A tyrosine on a strand of A-type ATP synthase subunit F, from Thermoprotei, offers its backbone to the CDR3 loop of a nanobody. Around it, this target presents hydrophobic side chains and charged helical surfaces.

Target sequence: MLRRIKKYGVAIIGDENLIIGFRLAGVKKVYEISKGSDEHELVRKYLKEALEDPKIGVIIMHEKYGKHVEDIVSEYKGKNIPIILYVPGIEGPMHPDVKEYYKQYVKKVIGFAVEF

Starting nanobody sequence: QVQLQESGGGLVQPGGSLRLSCAASGFTFSDYSMSWVRQAPGEGREWVSYIFDNGEITYYADSVKGRFTIARDNVKNTLYLLMDSLKSDDTAVYYCARPRYRGGFTIFPGTFAVWGQGTQVTVSS

This is the structural model for those sequences.
């Protein structure tokens, strides 16, 4: 239910390489999956946290983590927000400015404003 | 065996229309979002359009918005691309593509896991 125009935030769930560029750019909702951690448990925990935050309109997740959350994503019946976008990570993109690179793609696929 | 098979490509005049089909087999089609991706000669792959697993939400690249329509038939396990007002810039091999995981979506070509062999669309006068 939205009676006024609202900017939504972005949450990033990624490995160190994906996260570091967003942190340096001042993105506040970054969830890093560290090497050596329980990847399955953390990815699921962080996705659930992001889905419960009403200020988050887009969740950008490294696609390698999709295997841990298929059940959560499939059961999420939201028709509008938040949008869950899988991305290839830093090694996949050719662009050095990761924040601006993903911002342009997000703008192309959603009908609302997002604030990184 | 997971497969995607495109058909319906061909030669068409500018301003013409074409309908592409993509037959899916070997997986539960209705569990996955689907995309069309195209590749013009000498260029990289360009995402064209996306449709949610239930068919209710669609997205389009700016270059085709208003001219192309993506649709799916989850009973026939078939993805469609209706192309109207075709231009020479639309000349490309068109691929249907499936993400690796159920749910979510992607528009980045490197994150699609299953590809068809493609169908050639040529727009020339």
């Amino acid at each position: 239910m939205l009676r006024r125009i609202k900017k939504y935030g972005v949450a990033i769930i990624g490995d160190e390489n994906l996260i570091i560029g967003f942190r340096l750019a001042g993105v506040k909702k970054v969830y890093e999956i560290s090497k050596g951690s329980d990847e399955h448990e953390l990815v699921r925990k962080y996705l659930k946290e992001a889905l419960e935050d009403p200020k988050i309109g887009v969740i950008i997740m490294h696609e390698k983590y999709g295997k841990h959350v298929e059940d959560i994503v499939s059961e999420y019946k939201g028709k509008n927000i938040p949008i869950i976008l899988y991305v290839p990570g830093i090694e996949g993109p050719m662009h050095p400015d990761v924040k601006e690179y993903y911002k342009q793609y997000v703008k192309k696929v959603i009908g609302f404003a997002v604030e990184f | 065996q997971v497969q995607l098979q495109e058909s319906g490509g061909g030669l068409v005049q500018p301003g013409g229309s074409l309908r592409l089909s993509c037959a899916a087999s070997g997986f539960t089609f209705s569990d996955y979002s689907m995309s069309w991706v195209r590749q013009a000669p000498g260029e990289g792959r360009e995402w064209v359009s996306y449709i949610f697993d239930n068919g209710e939400i669609t997205y389009y690249a700016d270059s085709v918005k208003g001219r192309f329509t993506i649709a799916r038939d989850n009973v026939k396990n078939t993805l469609y691309l209706l192309m109207d007002s075709l231009k020479s810039d639309d000349t490309a091999v068109y691929y249907c593509a499936r993400p690796r995981y159920r749910g979510g979506f992607t528009i980045f070509p490197g994150t699609f896991a299953v590809w068809g062999q493609g169908t050639q669309v040529t727009v020339s006068s």

All structures and binding effects here are computed predictions, not experimental measurements. Numbering is sequential along each chain and follows no antibody scheme. Every substitution is made in the binder, on the running best, which is initially the starting design.

The first variant changes phenylalanine 105 to leucine and threonine 106 to isoleucine in CDR3. Phe105 rests against target Ile83, Ile84, Leu85 and Val109 and pairs its backbone with Ile84 and Tyr86. Thr106 touches target Tyr86 and hydrogen-bonds to its backbone. The modelled interaction gets much weaker, and no reliable pose emerges. Losing the threonine hydroxyl may be responsible, though neither substitution is tested alone.

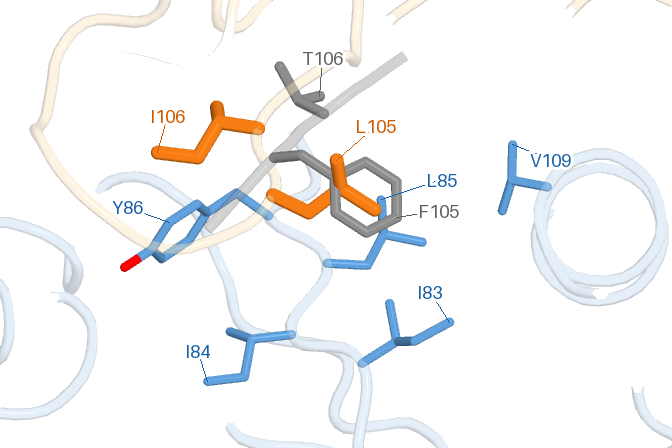
Phenylalanine 105 to leucine and threonine 106 to isoleucine, overlaid on the earlier pose near target Ile83 through Tyr86, with old side chains gray, new ones orange and target residues blue. In every panel, a dashed line is a polar contact in that particular model; the text follows the consensus of the predictions, so the two can differ.

Next comes tyrosine 101 to arginine, replacing a CDR3 ring that lies against Gly66, Lys67 and Glu70 on a target helix. The result is a far weaker predicted interaction, with no dependable placement. A flexible, positive side chain may cover the flat patch at glycine poorly, especially beside a lysine.

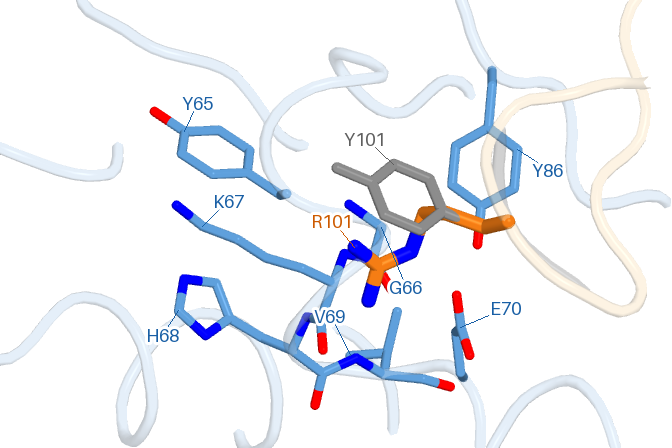
Tyrosine 101 to arginine, overlaid on the earlier pose near target Gly66, Lys67 and Glu70.

Isoleucine 107 to leucine is paired with threonine 111 to tyrosine, both in CDR3. Ile107 contacts target Tyr105 and Val109, while Thr111 meets target Glu63, Val87 and Pro88. The modelled interaction weakens sharply, leaving the pose uncertain. Tyrosine may be too bulky for the threonine's space, but the leucine could also contribute.

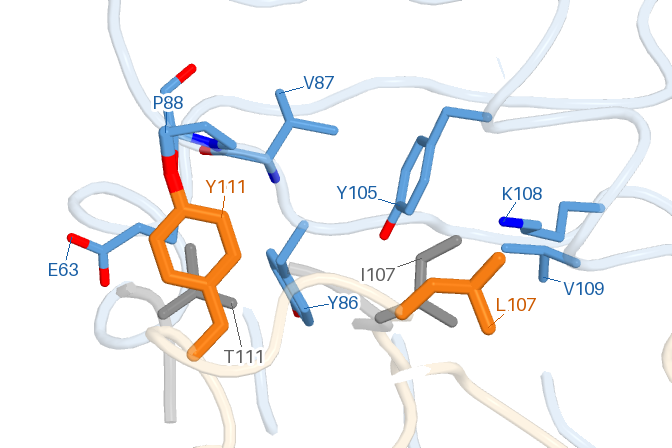
Isoleucine 107 to leucine and threonine 111 to tyrosine, with target Glu63, Pro88, Tyr105 and Val109.

In CDR2, glutamate 56 to glutamine neutralizes a residue with no persistent target contact. Predicted binding is essentially unchanged, and the starting design stays. Glutamine finds no lasting partner either, suggesting that this charge matters little.

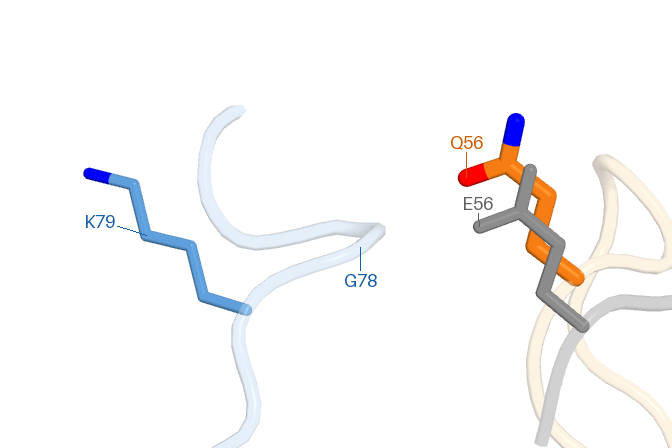
Glutamate 56 to glutamine, with target Gly78 and Lys79.

Another variant combines phenylalanine 105 to leucine with glycine 110 to lysine. Phe105 lies along the target strand, whereas Gly110, also in CDR3, has no regular partner. The modelled interaction gets stronger, and both substitutions enter the running best. Leu105 keeps the backbone pairing and its packing against target Ile83 and Leu85, although binder Thr106 stops leaning on target Tyr86. Lys110 reaches target Pro88, perhaps laying its long hydrocarbon stem against the ring. Either substitution could supply the gain.

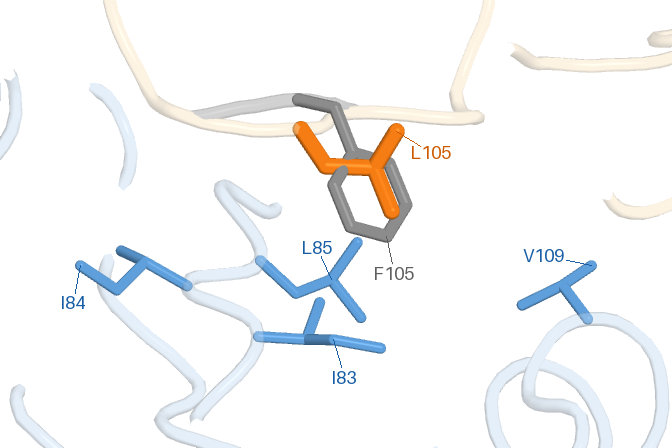
Phenylalanine 105 to leucine, with target Ile83, Ile84, Leu85 and Val109.

Tyrosine 50 to leucine, at a CDR2 position lacking stable contact, accompanies leucine 105 to isoleucine against the target strand. The computed interaction holds about level, so neither is kept. Ile105 reproduces the leucine's contacts, Leu50 stays unengaged, and binder Lys110 leaves target Pro88. The strand appears to accept either aliphatic shape.

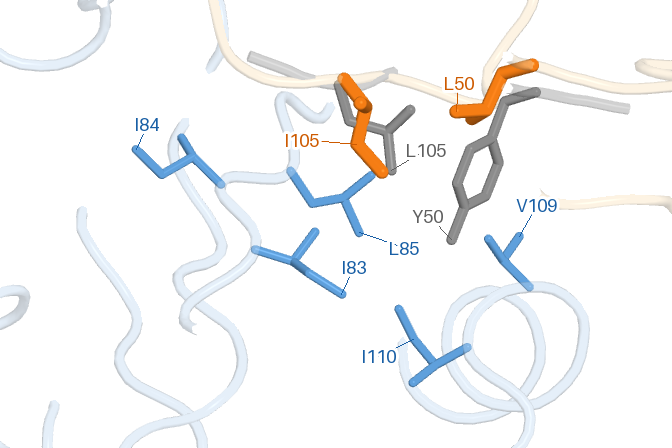
Tyrosine 50 to leucine and leucine 105 to isoleucine, with target Ile83, Leu85, Val109 and Ile110.

Tyrosine 101 to valine shortens the side chain covering target Gly66, Lys67 and Glu70. This weakens the modelled interaction. Valine touches target Gly66 and Tyr86 but misses Lys67 and Glu70, so the ring's reach along the helix probably matters.

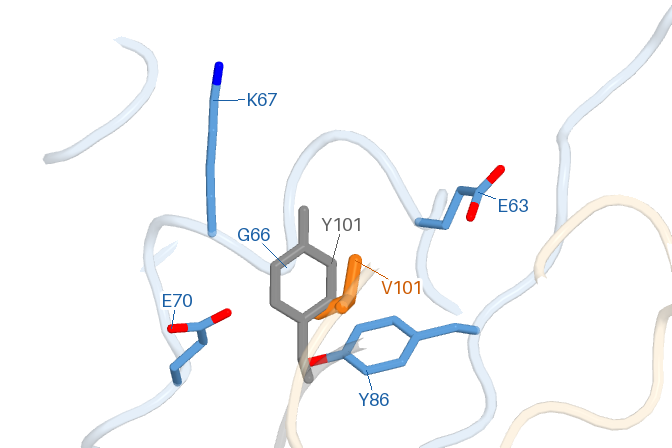
Tyrosine 101 to valine, with target Gly66, Lys67, Glu70 and Tyr86.

Asparagine 54 to glutamate in CDR2 comes with glycine 103 to alanine in CDR3. The original residues only graze target Gly78 and Val73, respectively. Predicted binding becomes much weaker. Glu54 forms a salt bridge with target Lys77, Ala103 meets target Val73 and Ser74, and binder Phe52 reaches target Gly78. However, binder Arg102 loses its packing against target Glu70. The added methyl may displace CDR3, though its effect is not isolated.

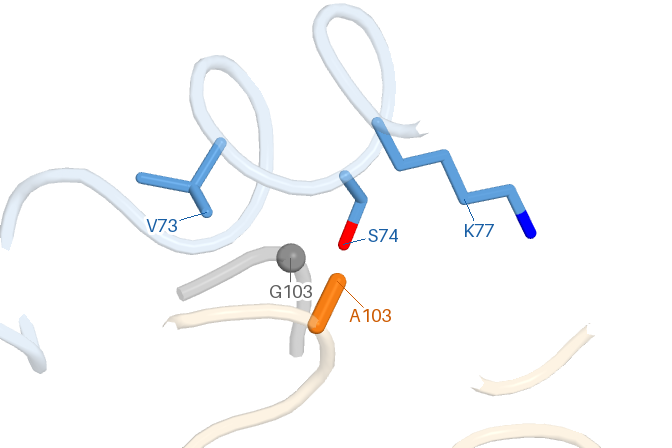
Glycine 103 to alanine, with target Val73, Ser74 and Lys77.

The next variant changes isoleucine 107 to leucine, beside target Tyr105 and Val109, and lysine 110 to glycine, beside target Pro88. The modelled interaction gets weaker. Leu107 adds target Leu85 to its contacts and binder Phe108 gains target Tyr101, but Gly110 loses the proline, and binder Thr106 loses its hydrogen bond to target Tyr86. Either substitution might shift how the loop sits.

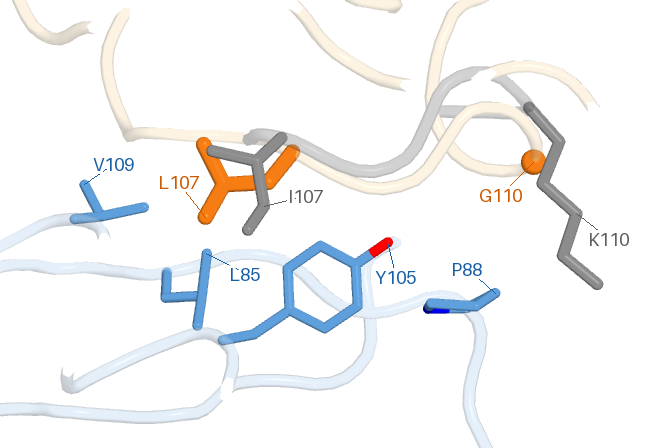
Isoleucine 107 to leucine and lysine 110 to glycine, with target Leu85, Pro88, Tyr105 and Val109.

Isoleucine 57 to glutamine alters a CDR2 residue resting against Asn80 in a target loop. The predicted interaction strengthens, making this the running best. Gln57 hydrogen-bonds to target Asn80 and the backbone of Lys79, while binder framework Lys65 gains a hydrogen bond to the backbone of target Lys108. An amide probably suits this loop because it satisfies polar groups that isoleucine can only cover.

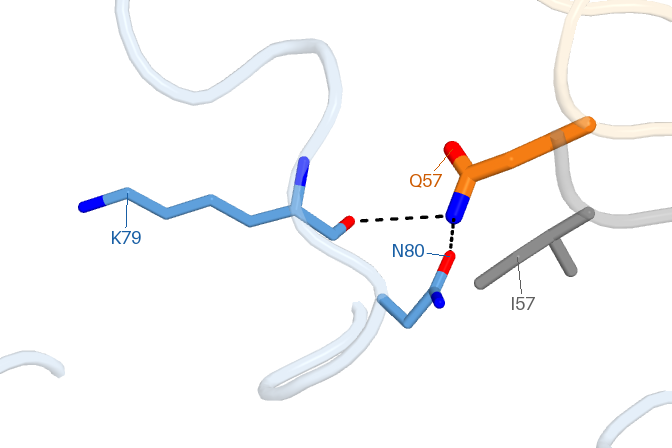
Isoleucine 57 to glutamine, with target Lys79 and Asn80.

Glycine 103 to leucine adds a side chain where the binder just brushes target Val73, Ser74 and Tyr86. A far weaker modelled interaction follows. Leu103 contacts target Val73, Ser74 and Lys77, and binder Leu105 gains target Val109, yet binder Arg102 again loses its packing with target Glu70. Alanine and leucine thus share a pattern, suggesting that the loop needs glycine's small size or flexibility.

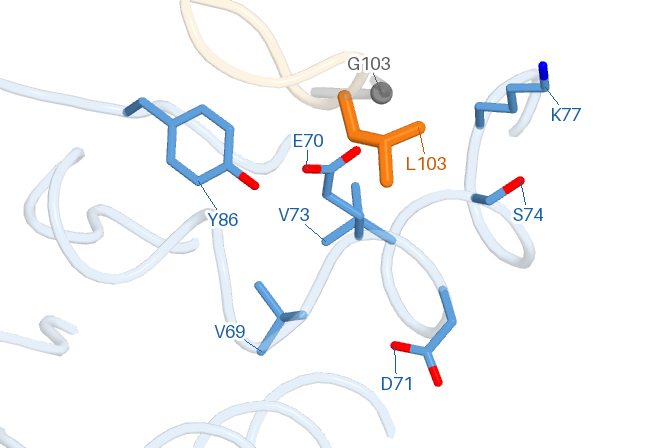
Glycine 103 to leucine, with target Glu70, Val73, Ser74 and Lys77.

Tyrosine 101 to valine now joins leucine 105 to glutamine, changing the ring on the target helix and the side chain against target Ile83 and Leu85. The computed interaction weakens greatly, and the binder cannot be placed with confidence. Valine alone costs less, so a polar amide on the hydrophobic strand likely adds a penalty.

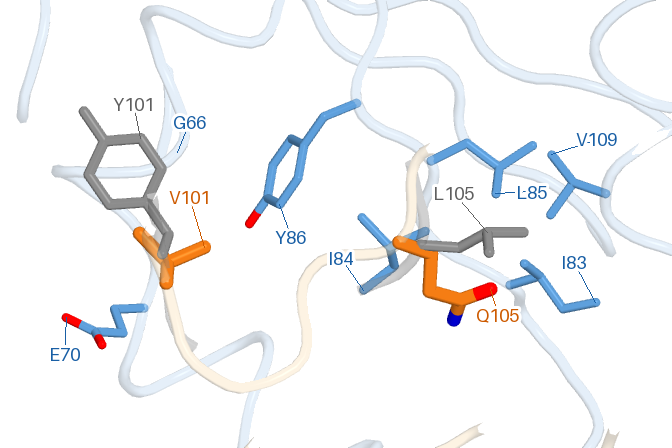
Tyrosine 101 to valine and leucine 105 to glutamine, with target Gly66, Glu70, Ile83 and Leu85.

Arginine 100 to serine is combined with tyrosine 101 to asparagine. Arg100, in CDR3, forms a salt bridge with target Glu63, near the helical patch under binder Tyr101. The modelled interaction comes out weaker. Ser100 scarcely reaches Glu63, while Asn101 hydrogen-bonds to that residue's backbone and touches target Gly66 and Tyr86. Binder Thr106 regains packing with Tyr86, but binder Arg102 loses its backbone hydrogen bond to target Glu70. The new contacts apparently cannot replace the salt bridge and ring together.

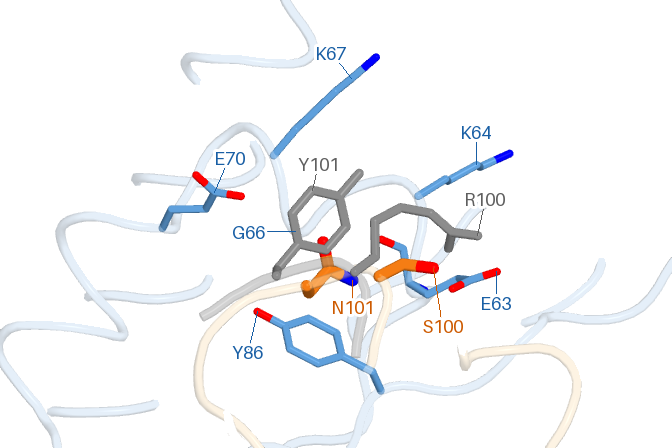
Arginine 100 to serine and tyrosine 101 to asparagine, with target Glu63, Gly66, Glu70 and Tyr86.

Aspartate 53 to serine changes the CDR2 residue that forms a salt bridge with target Lys77. Predicted binding weakens steeply. Serine makes only glancing contact with that lysine, and binder Lys65 loses its bond to target Lys108, although binder Leu105 gains target Val109. This lone substitution suggests that the charge pair is an important anchor.

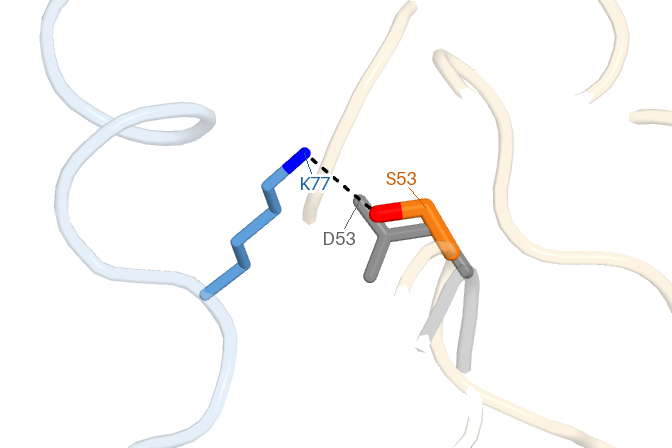
Aspartate 53 to serine, with target Lys77.

Tyrosine 101 to phenylalanine is tried with arginine 102 to tyrosine. Tyr101 covers the target helix, where Arg102 holds target Glu70 through packing, a salt bridge and a backbone hydrogen bond. The modelled interaction gets much weaker, without a trustworthy pose. Losing the charge pair is a plausible cause, but the hydroxyl removed at position 101 may matter too.

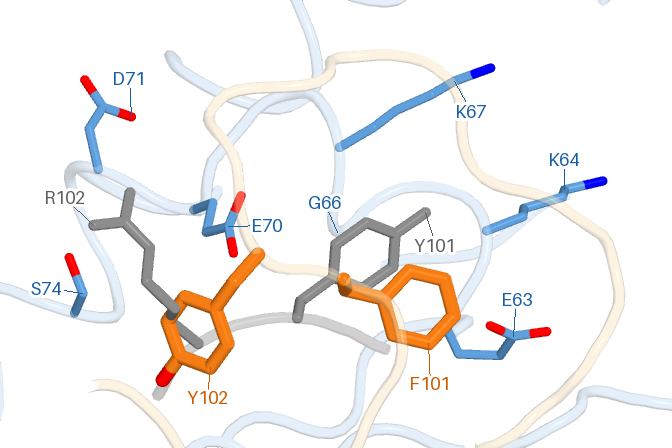
Tyrosine 101 to phenylalanine and arginine 102 to tyrosine, overlaid on the earlier pose near target Gly66, Lys67 and Glu70.

The best design overall carries isoleucine 57 to glutamine, phenylalanine 105 to leucine and glycine 110 to lysine. Its modelled interaction is much stronger than the starting design's, with moderate confidence in the predicted interface.

Final nanobody sequence: QVQLQESGGGLVQPGGSLRLSCAASGFTFSDYSMSWVRQAPGEGREWVSYIFDNGEQTYYADSVKGRFTIARDNVKNTLYLLMDSLKSDDTAVYYCARPRYRGGLTIFPKTFAVWGQGTQVTVSS

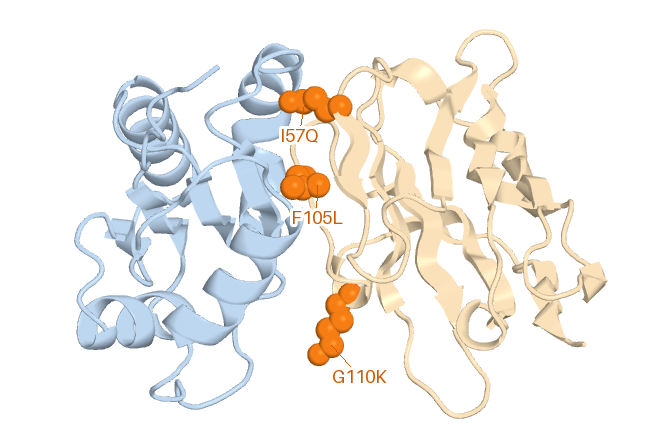
The whole final complex, with the target pale blue, the binder pale orange and side chains that differ from the start as orange spheres.

The predictions favor a binder whose CDR3 pairs with the target backbone at Ile84 and Tyr86, with leucine or isoleucine at binder position 105 and a hydrogen-bonding threonine at 106. Hydrophobic binder Ile107 and Phe108 cover the target surface around Pro88, Tyr105 and Val109, with binder Lys110 and Thr111 also meeting the proline. On the target helix, the predictions favor binder Tyr101 for its ring, Arg102 opposite target Glu70 and, less certainly, Arg100 opposite target Glu63. In CDR2, they favor acidic Asp53 facing target Lys77 and the Gln57 amide facing target Lys79 and Asn80.

They disfavor adding a side chain at binder position 103, replacing the ring at 101 or removing the charge at 53. Paired substitutions also caution against polarity at 105 and bulk at 111. Extra contacts offer little predicted benefit when they come at the expense of these anchors.